The starting design is a 122-residue nanobody, numbered sequentially along its chain, set against a fungal thioesterase domain-containing protein. Every structure and every change in binding described here is computed, not measured.

Target: MPRLVFLVQNRLGSVHGGLLATVVDMGGSLALASKGLFATGVSTDINISYISGAKQNEIISVDARCDKLGKTLAFTSVEMTCNGKLVALGRHNKFVAQAYSHPENEIGKK

Starting design: QVQLAESGGGLVQAGGSLRLSCAASGRTYETLIMGWFRQAPGKERDFVAGIIVSDGTTYYADSVKGRFTITRDNYKNTLYLQMDSLKPEDTAVYYCKGIYLDQDELSLLYVWGQGTLVTVSS

The two are predicted to dock like this:
């Protein structure tokens, strides 16, 4: 599975729900793009497990994966770490049927 | 913001080769994914090839696998598409696309280039 990793600066001094939701949403979009689907679908389910915090200005590493890309649904996951410690886990499921018909994403997918 | 400019398109005989370039200019953002797309006359824009910048993983549409190679020069911040064994079916306008991270807004930026025409004659 290709891994897409990017870094996020924790500017507010805590790992709060808004930050986590934003990162999990970004991860889902990037995971689909890693399979050639650059137009995004519509979220059907987002689940976030909060494991630990991070200090202000620490760097959070975000590892995004497309676990399954179907014709109708896509399943993505996001792992967030800081200094090698698990901060959060996210699951992001998306409805993607309309994204395949988008002009920018008509590809010879699976 | 970020602007992408393709170059290297032109007319080539079937069986020939061509190398496309895509240079980024403007404000610097962290690059997450780059890709090439193409649009043949009367057709939708199709994915051709992509590269995940974080680990260098490349991926391709089945129709070009084994003939096209995507690469990126991290130093020059330039994306390339080496196209070999070209067929008339490869005739299209080729576009590069980038997905960038805006750390200040914590958001993704999707940027297209203007396109470069590739014509493959029989």
């Amino acid at each position: 599975m290709p891994r897409l990793v990017f870094l996020v600066q924790n500017r507010l001094g805590s790992v709060h729900g808004g930050l986590l939701a934003t990162v999990v949403d970004m991860g889902g979009s990037l995971a689909l793009a890693s399979k050639g689907l650059f137009a995004t679908g519509v979220s059907t389910d987002i689940n976030i497990s909060y494991i630990s915090g991070a200090k202000q200005n620490e760097i959070i590493s975000v590892d995004a994966r497309c676990d399954k890309l179907g014709k109708t649904l896509a399943f993505t996951s996001v792992e967030m770490t800081c200094n090698g410690k698990l901060v959060a886990l996210g699951r992001h499921n998306k409805f993607v049927a309309q994204a395949y018909s988008h002009p920018e994403n008509e590809i010879g997918k699976k | 913001q970020v602007q992408l400019a393709e170059s290297g398109g032109g007319l080539v005989q079937a069986g020939g080769s061509l190398r496309l370039s895509c240079a980024a200019s403007g404000r610097t953002y962290e690059t997450l994914i780059m890709g090439w797309f193409r649009q043949a006359p009367g057709k939708e824009r199709d994915f051709v090839a992509g590269i995940i910048v974080s680990d260098g993983t490349t991926y391709y549409a089945d129709s070009v696998k084994g003939r096209f190679t995507i690469t990126r020069d991290n130093y020059k911040n330039t994306l390339y598409l080496q196209m070999d064994s070209l067929k008339p079916e490869d005739t299209a306008v080729y576009y590069c696309k980038g997905i960038y991270l805006d750390q200040d807004e914590l958001s993704l930026l999707y940027v297209w280039g203007q396109g470069t025409l590739v014509t493959v004659s029989s």

The binder's CDR1 and CDR3 cover a hydrophobic surface formed by a target strand (Leu4, Phe6, Val8) and helix (Met26, Leu30, Ala33). CDR2 lies by the target's N-terminus and the end of that helix. The binder's Ile33, Phe37, Phe47, Lys97 and Ile99 gather around target Phe38, in a loop, while its Asp104 forms a salt bridge with target Arg11. Each mutant is compared with the working design, the best one so far.

The first mutant changes Ser107 to Pro in CDR3, where the serine only grazes target Met26. The edit appears to impair predicted binding severely, and no reliable pose emerges. So slight a contact hardly explains this; proline may force the loop into an unsuitable shape.

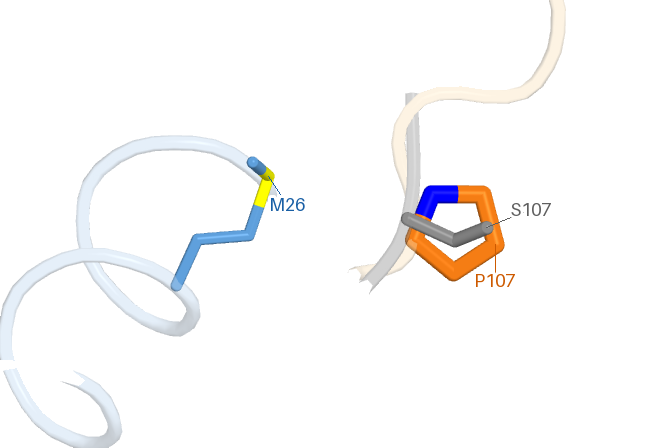
Ser107 to Pro beside target Met26, with the old side chain gray, the new one orange and target residues blue. Throughout, dashed lines are the polar contacts of just the one model drawn; the discussion ignores those that don't recur across predictions.

Next door, Leu106 to Phe replaces a side chain resting on target Val8, Thr22 and Met26. Modelled with the target, this mutant is seemingly a far weaker binder. Its placement becomes uncertain, perhaps because a rigid ring cannot fit where leucine sits between strand and helix.

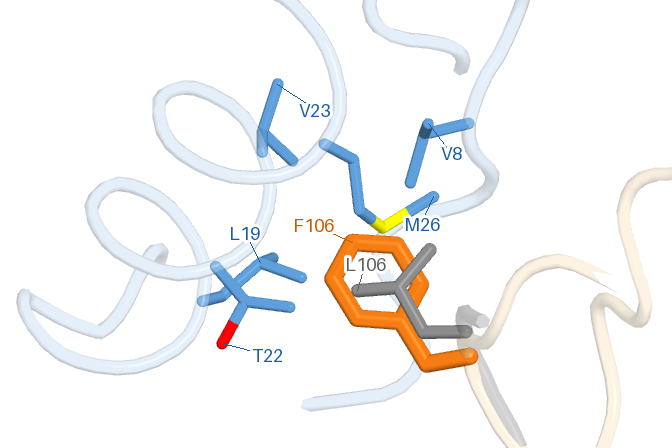
Leu106 to Phe among target Val8, Leu19, Thr22, Val23 and Met26.

In CDR1, Leu32 to Thr alters a residue that contacts target Phe6 and Leu30. The mutant is predicted to perform better than the working design, and replaces it. Thr32 keeps Leu30 but leaves Phe6. Elsewhere, binder Leu101 reaches target Met26, and binder Tyr110 and Lys97 add contacts with target Phe38, though a hydrogen bond to target Gln9 is lost. The smaller residue may let CDR3 settle closer.

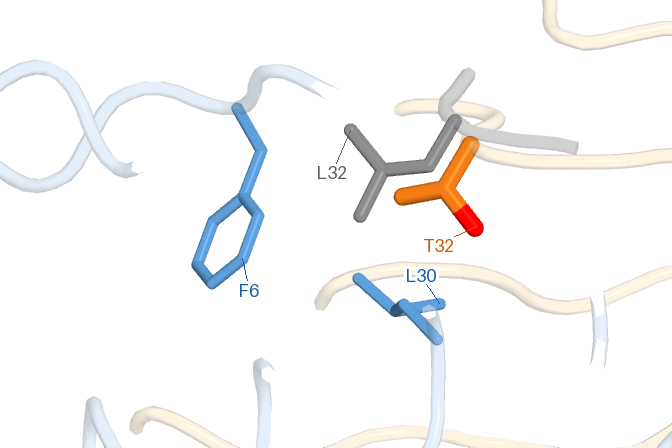
Leu32 to Thr with target Phe6 and Leu30.

Tyr110 to Ser removes a CDR3 ring lying against target Phe38, Ala39, Thr40 and Asn105. This is a large setback for predicted binding. The model finds no dependable pose, plausibly because serine is too small to cover that loop.

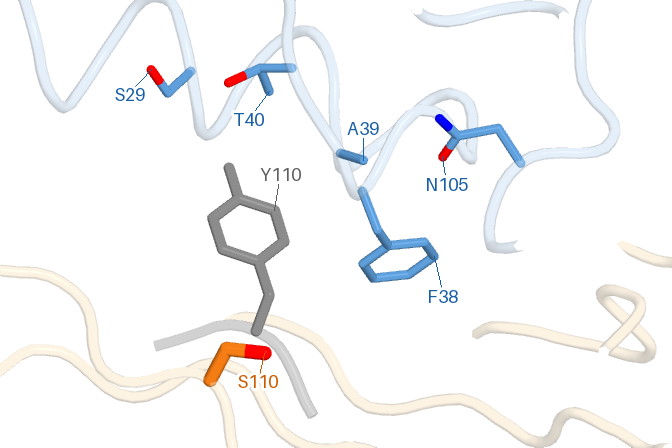
Tyr110 to Ser near target Ser29, Phe38, Ala39, Thr40 and Asn105.

The next mutant combines Thr32 to Glu with Leu106 to Asp. The threonine touches target Leu30, and the leucine touches target Val8, Thr22 and Met26. Together the edits sharply decrease predicted affinity, leaving the pose unresolved. Both bring negative charge to largely nonpolar sites, where shedding water is probably costly, but their effects cannot be separated.

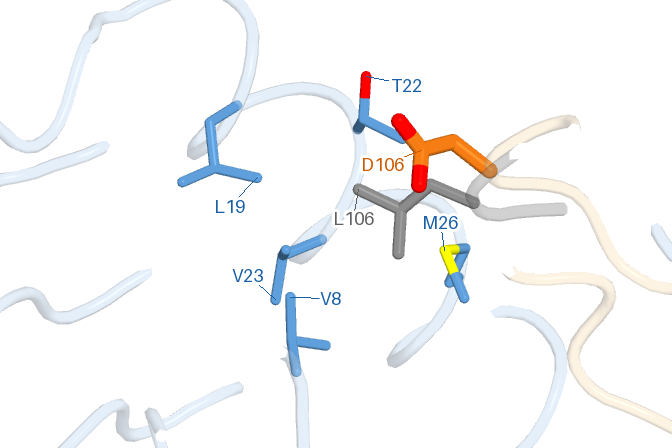
Leu106 to Asp, laid onto the earlier design's pose, with target Val8, Thr22 and Met26.

Glu30 to Gln neutralizes a CDR1 residue that has no lasting contact with the target. The edit favors binding in the model and is carried forward. Gln30 lies against target Phe6 and Leu7 and hydrogen-bonds to the Leu7 backbone, while binder Gln103 gives up its own bond there. An uncharged amide, able to both donate and accept hydrogen bonds, likely suits this strand better than a carboxylate.

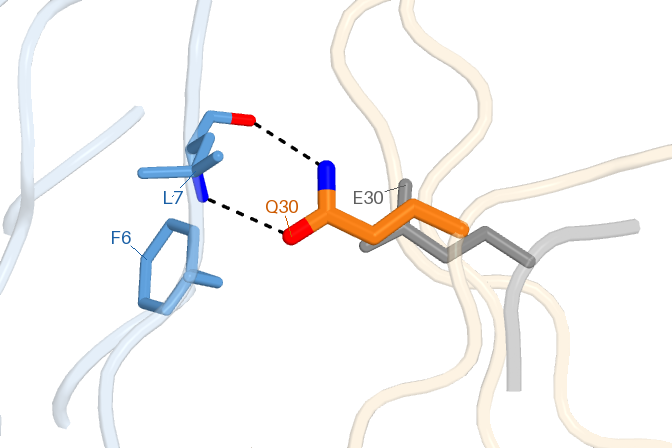
Glu30 to Gln with target Phe6 and Leu7.

Tyr110 to Leu comes next, with the tyrosine now only brushing target Ser29, Phe38, Thr40 and Glu106. The edit appears to weaken predicted binding greatly. Leu110 holds no stable contact, and binder Phe47 loses target Gly36. Hydrophobicity alone seems insufficient here, although the tyrosine's light contacts do not account for so large a loss.

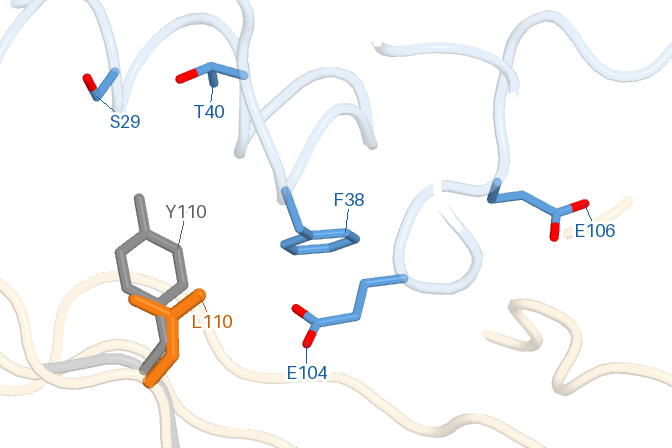
Tyr110 to Leu near target Ser29, Phe38, Thr40 and Glu106.

Gln30 to Tyr exchanges the amide that meets target Phe6 and Leu7 for a ring. In the modelled complex, this mutant is seemingly a weaker binder. Tyr30 merely skims target Val5 and Phe6, the Leu7 backbone bond disappears, and binder Gln103 lets go of target Val8 and Gln9. The ring probably cannot meet the strand as the amide does.

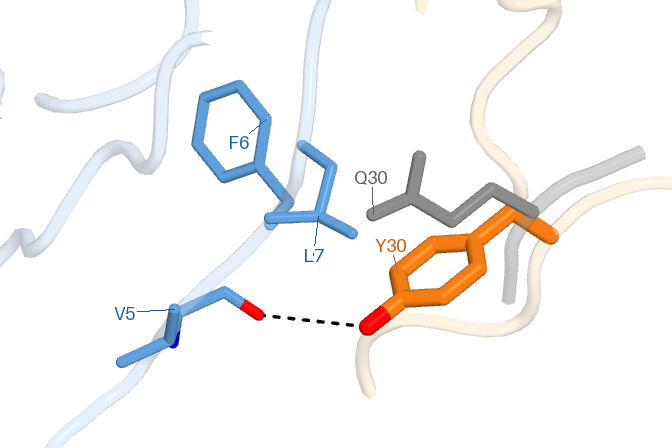
Gln30 to Tyr beside target Val5, Phe6 and Leu7.

Ile33 to Leu moves a branch point in a CDR1 side chain that touches target Leu4, Leu30, Ala33, Ser34 and Phe38. The mutant is predicted to perform far worse than the working design. Leu33 misses Leu30 and Phe38, and CDR2 loses its hydrogen bonds to the backbone of target Arg3. The two residues are isomers, so shape is the likely cause.

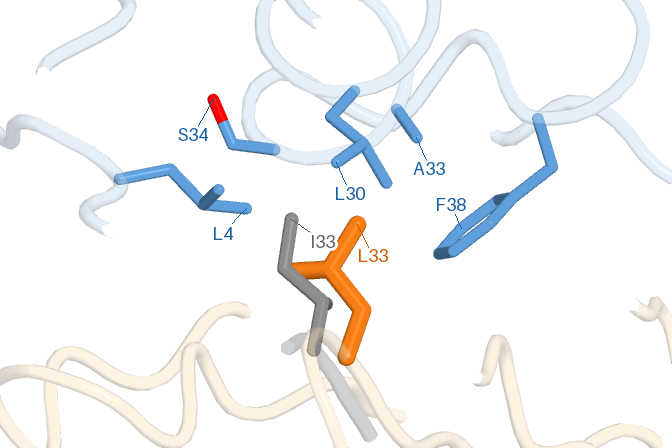
Ile33 to Leu among target Leu4, Leu30, Ala33, Ser34 and Phe38.

In CDR2, Ser54 to Arg replaces a residue that sits against target Val5 and hydrogen-bonds to the backbone of target Arg3 and Val5. The edit is a setback for computed binding. Arg54 reaches target Val5 and Leu7 without those bonds, and binder Asp55 also loses its bond to Arg3. A long, positive side chain may fit poorly so near a target arginine.

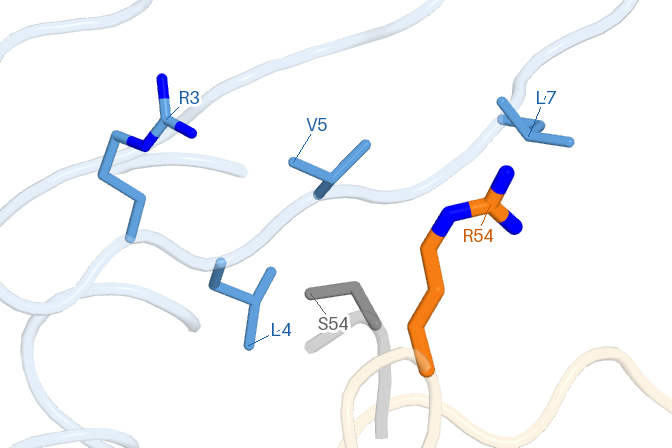
Ser54 to Arg along target Arg3, Leu4, Val5 and Leu7.

Tyr110 to Gln again replaces the ring that lightly touches target Ser29, Phe38, Thr40 and Glu106. The change decreases predicted affinity. Gln110 retains only a glancing contact with Phe38. Like serine and leucine, it may lack the broad, flat surface that tyrosine offers the loop.

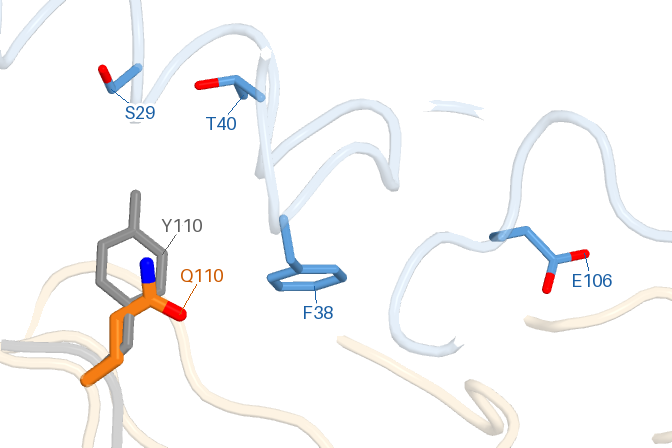
Tyr110 to Gln near target Ser29, Phe38, Thr40 and Glu106.

Leu108 to Ile alters a CDR3 residue seated on target Met26 and Leu30. In the model, this strongly disfavors binding. Ile108 keeps both partners, so the local contacts offer no explanation. Farther away, binder Asp46 gains a salt bridge with target Lys109, while binder Phe47, Ile52 and Tyr59 lose their links to target Gly36, Leu4 and Ala33, respectively. Branching next to the backbone may shift the whole nanobody.

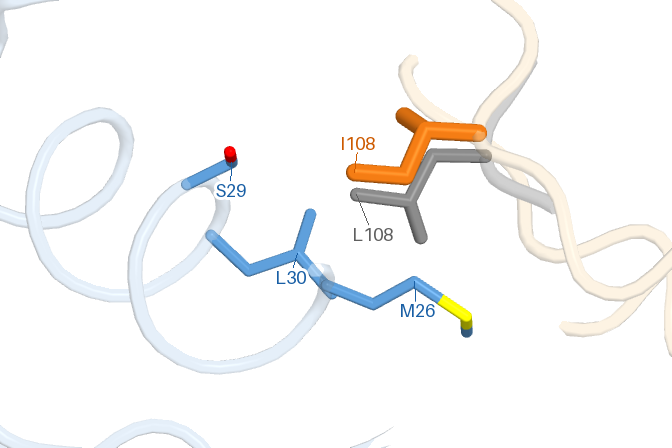
Leu108 to Ile with target Met26, Ser29 and Leu30.

Thr32 to Tyr enlarges the residue that touches target Leu30. The edit appears to impair predicted binding heavily, and no trustworthy pose remains. Since threonine outdoes leucine here and tyrosine falls far behind, space is probably tight.

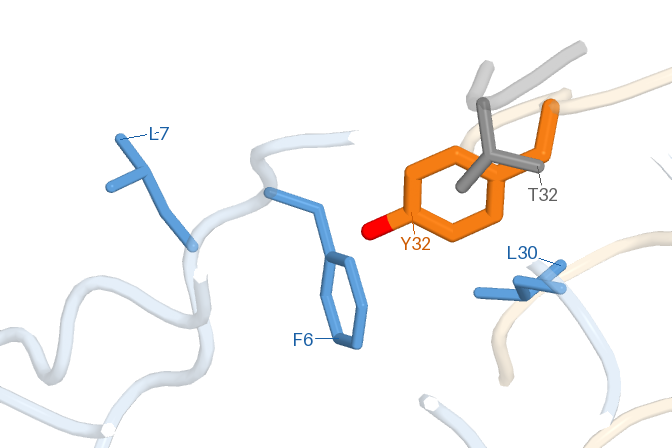
Thr32 to Tyr near target Phe6, Leu7 and Leu30.

Thr32 to Asp is then paired with Tyr59 to Phe. The threonine rests on target Leu30; the CDR2 tyrosine contacts target Ser34 and Lys35 and hydrogen-bonds to the backbone of target Ala33. As modelled, this mutant is seemingly a much weaker binder, with no settled position on the target. The charge beside Leu30, the missing hydroxyl, or both could be responsible.

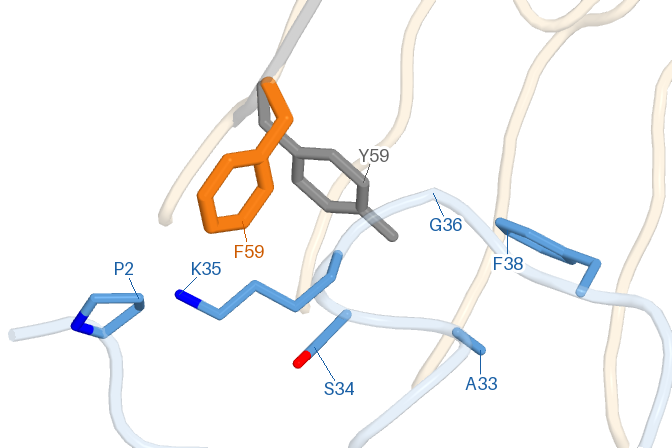
Tyr59 to Phe, laid onto the earlier design's pose, near target Ala33, Ser34 and Lys35.

Another mutant joins Ser54 to Val with Leu101 to Phe. The serine hydrogen-bonds to the backbone of target Arg3 and Val5, and the CDR3 leucine touches target Met26. The pair is predicted to outperform the working design, and both edits are kept. Val54 trades the hydrogen bonds for contact with target Leu4, which binder Ile33 and Ile52 release. Phe101 spans target Phe6, Val8 and Met26, and binder Thr32 now meets Phe6 too. Fuller hydrophobic coverage is a plausible reason, but neither edit can be credited alone.

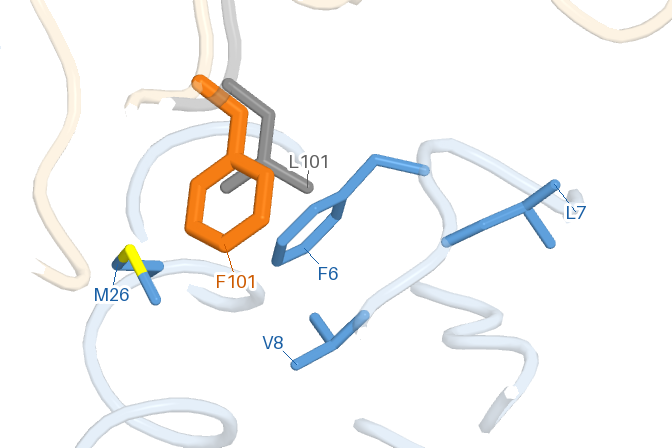
Leu101 to Phe with target Phe6, Leu7, Val8 and Met26.

Gln103 to Asn shortens a CDR3 side chain that lies against target Gln9 and Arg11 and hydrogen-bonds to the Gln9 backbone. This is a major setback for predicted binding. Asn103 preserves the Gln9 interactions but no longer touches Arg11, and binder Tyr110 loses target Ala39. Reach may matter, though these modest changes explain the drop only in part.

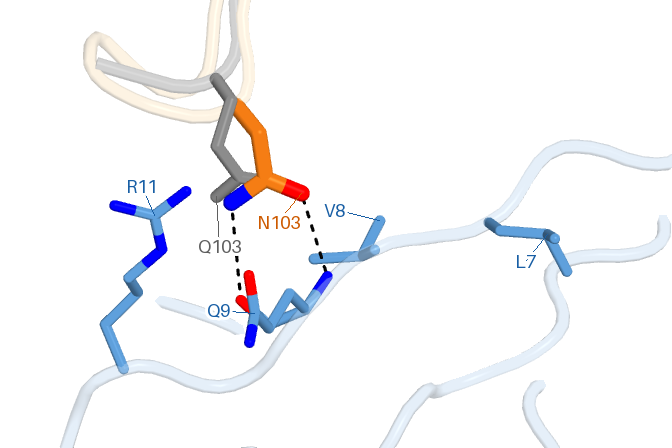
Gln103 to Asn beside target Leu7, Val8, Gln9 and Arg11.

Thr32 to Gln is combined with Tyr110 to Trp. The threonine contacts target Phe6 and Leu30, and the tyrosine contacts target Phe38 and Ala39. The two changes greatly decrease predicted affinity, and the binder cannot be placed reliably. Either larger side chain might crowd its site.

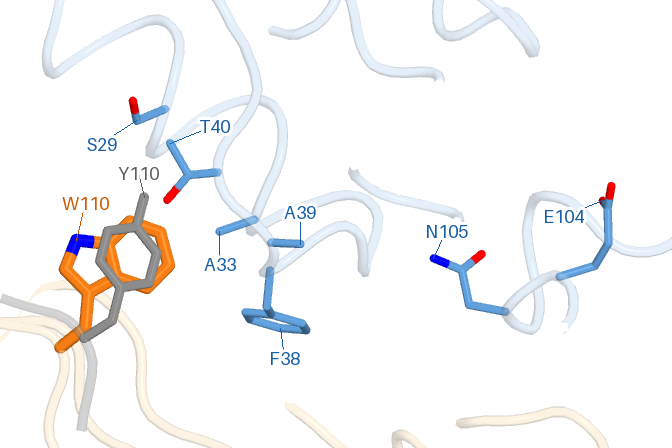
Tyr110 to Trp near target Ser29, Ala33, Phe38, Ala39 and Thr40.

Ile52 to Val comes together with Leu109 to Phe. The CDR2 isoleucine touches target Arg3 and Val5, while the CDR3 leucine scarcely reaches target Lys109. The pair strongly disfavors binding in the model. Val52 moves to target Leu4, Phe109 finds no consistent partner, and binder Ile33 and Thr57 lose target Phe38 and Arg3, respectively. The binder seems to slide along the strand, but which edit drives this is unknown.

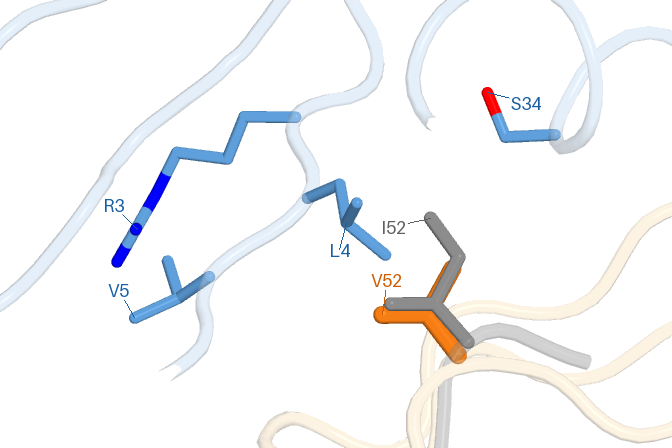
Ile52 to Val with target Arg3, Leu4, Val5 and Ser34.

The best design overall carries Glu30 to Gln, Leu32 to Thr, Ser54 to Val and Leu101 to Phe. It is predicted to bind far better than the starting design, and its interface is modelled with confidence.

Final design: QVQLAESGGGLVQAGGSLRLSCAASGRTYQTTIMGWFRQAPGKERDFVAGIIVVDGTTYYADSVKGRFTITRDNYKNTLYLQMDSLKPEDTAVYYCKGIYFDQDELSLLYVWGQGTLVTVSS

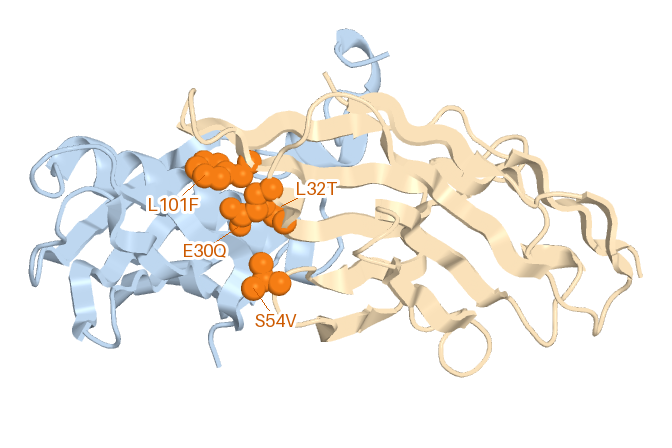
The whole final complex, with the target pale blue, the binder pale orange and side chains that differ from the start as orange spheres.

The predictions favor closely fitted hydrophobic side chains over the target's Phe6, Val8, Met26, Leu30 and Phe38. On the binder, that means a compact threonine at 32, isoleucine at 33, leucine at 106 and 108, and tyrosine at 110, with Phe37, Phe47, Lys97 and Ile99 retained around target Phe38. Valine at 54 and phenylalanine at 101 are favored as a pair.

Along the target's strand, the predictions favor glutamine at binder positions 30 and 103, long enough and neutral, bonding to the backbone of target Leu7 and Gln9. Binder Asp55 and Asp104 pair with target Arg3 and Arg11, and binder Tyr59 bonds to target Ala33, though none is tested alone.

They disfavor rings at binder positions 30, 32 and 106, arginine at 54, proline at 107 and, less certainly, acids facing the hydrophobic surface. Even swapping leucine and isoleucine at 33 or 108 carries a large predicted cost, so the shape of a side chain seems to matter here as much as its chemistry.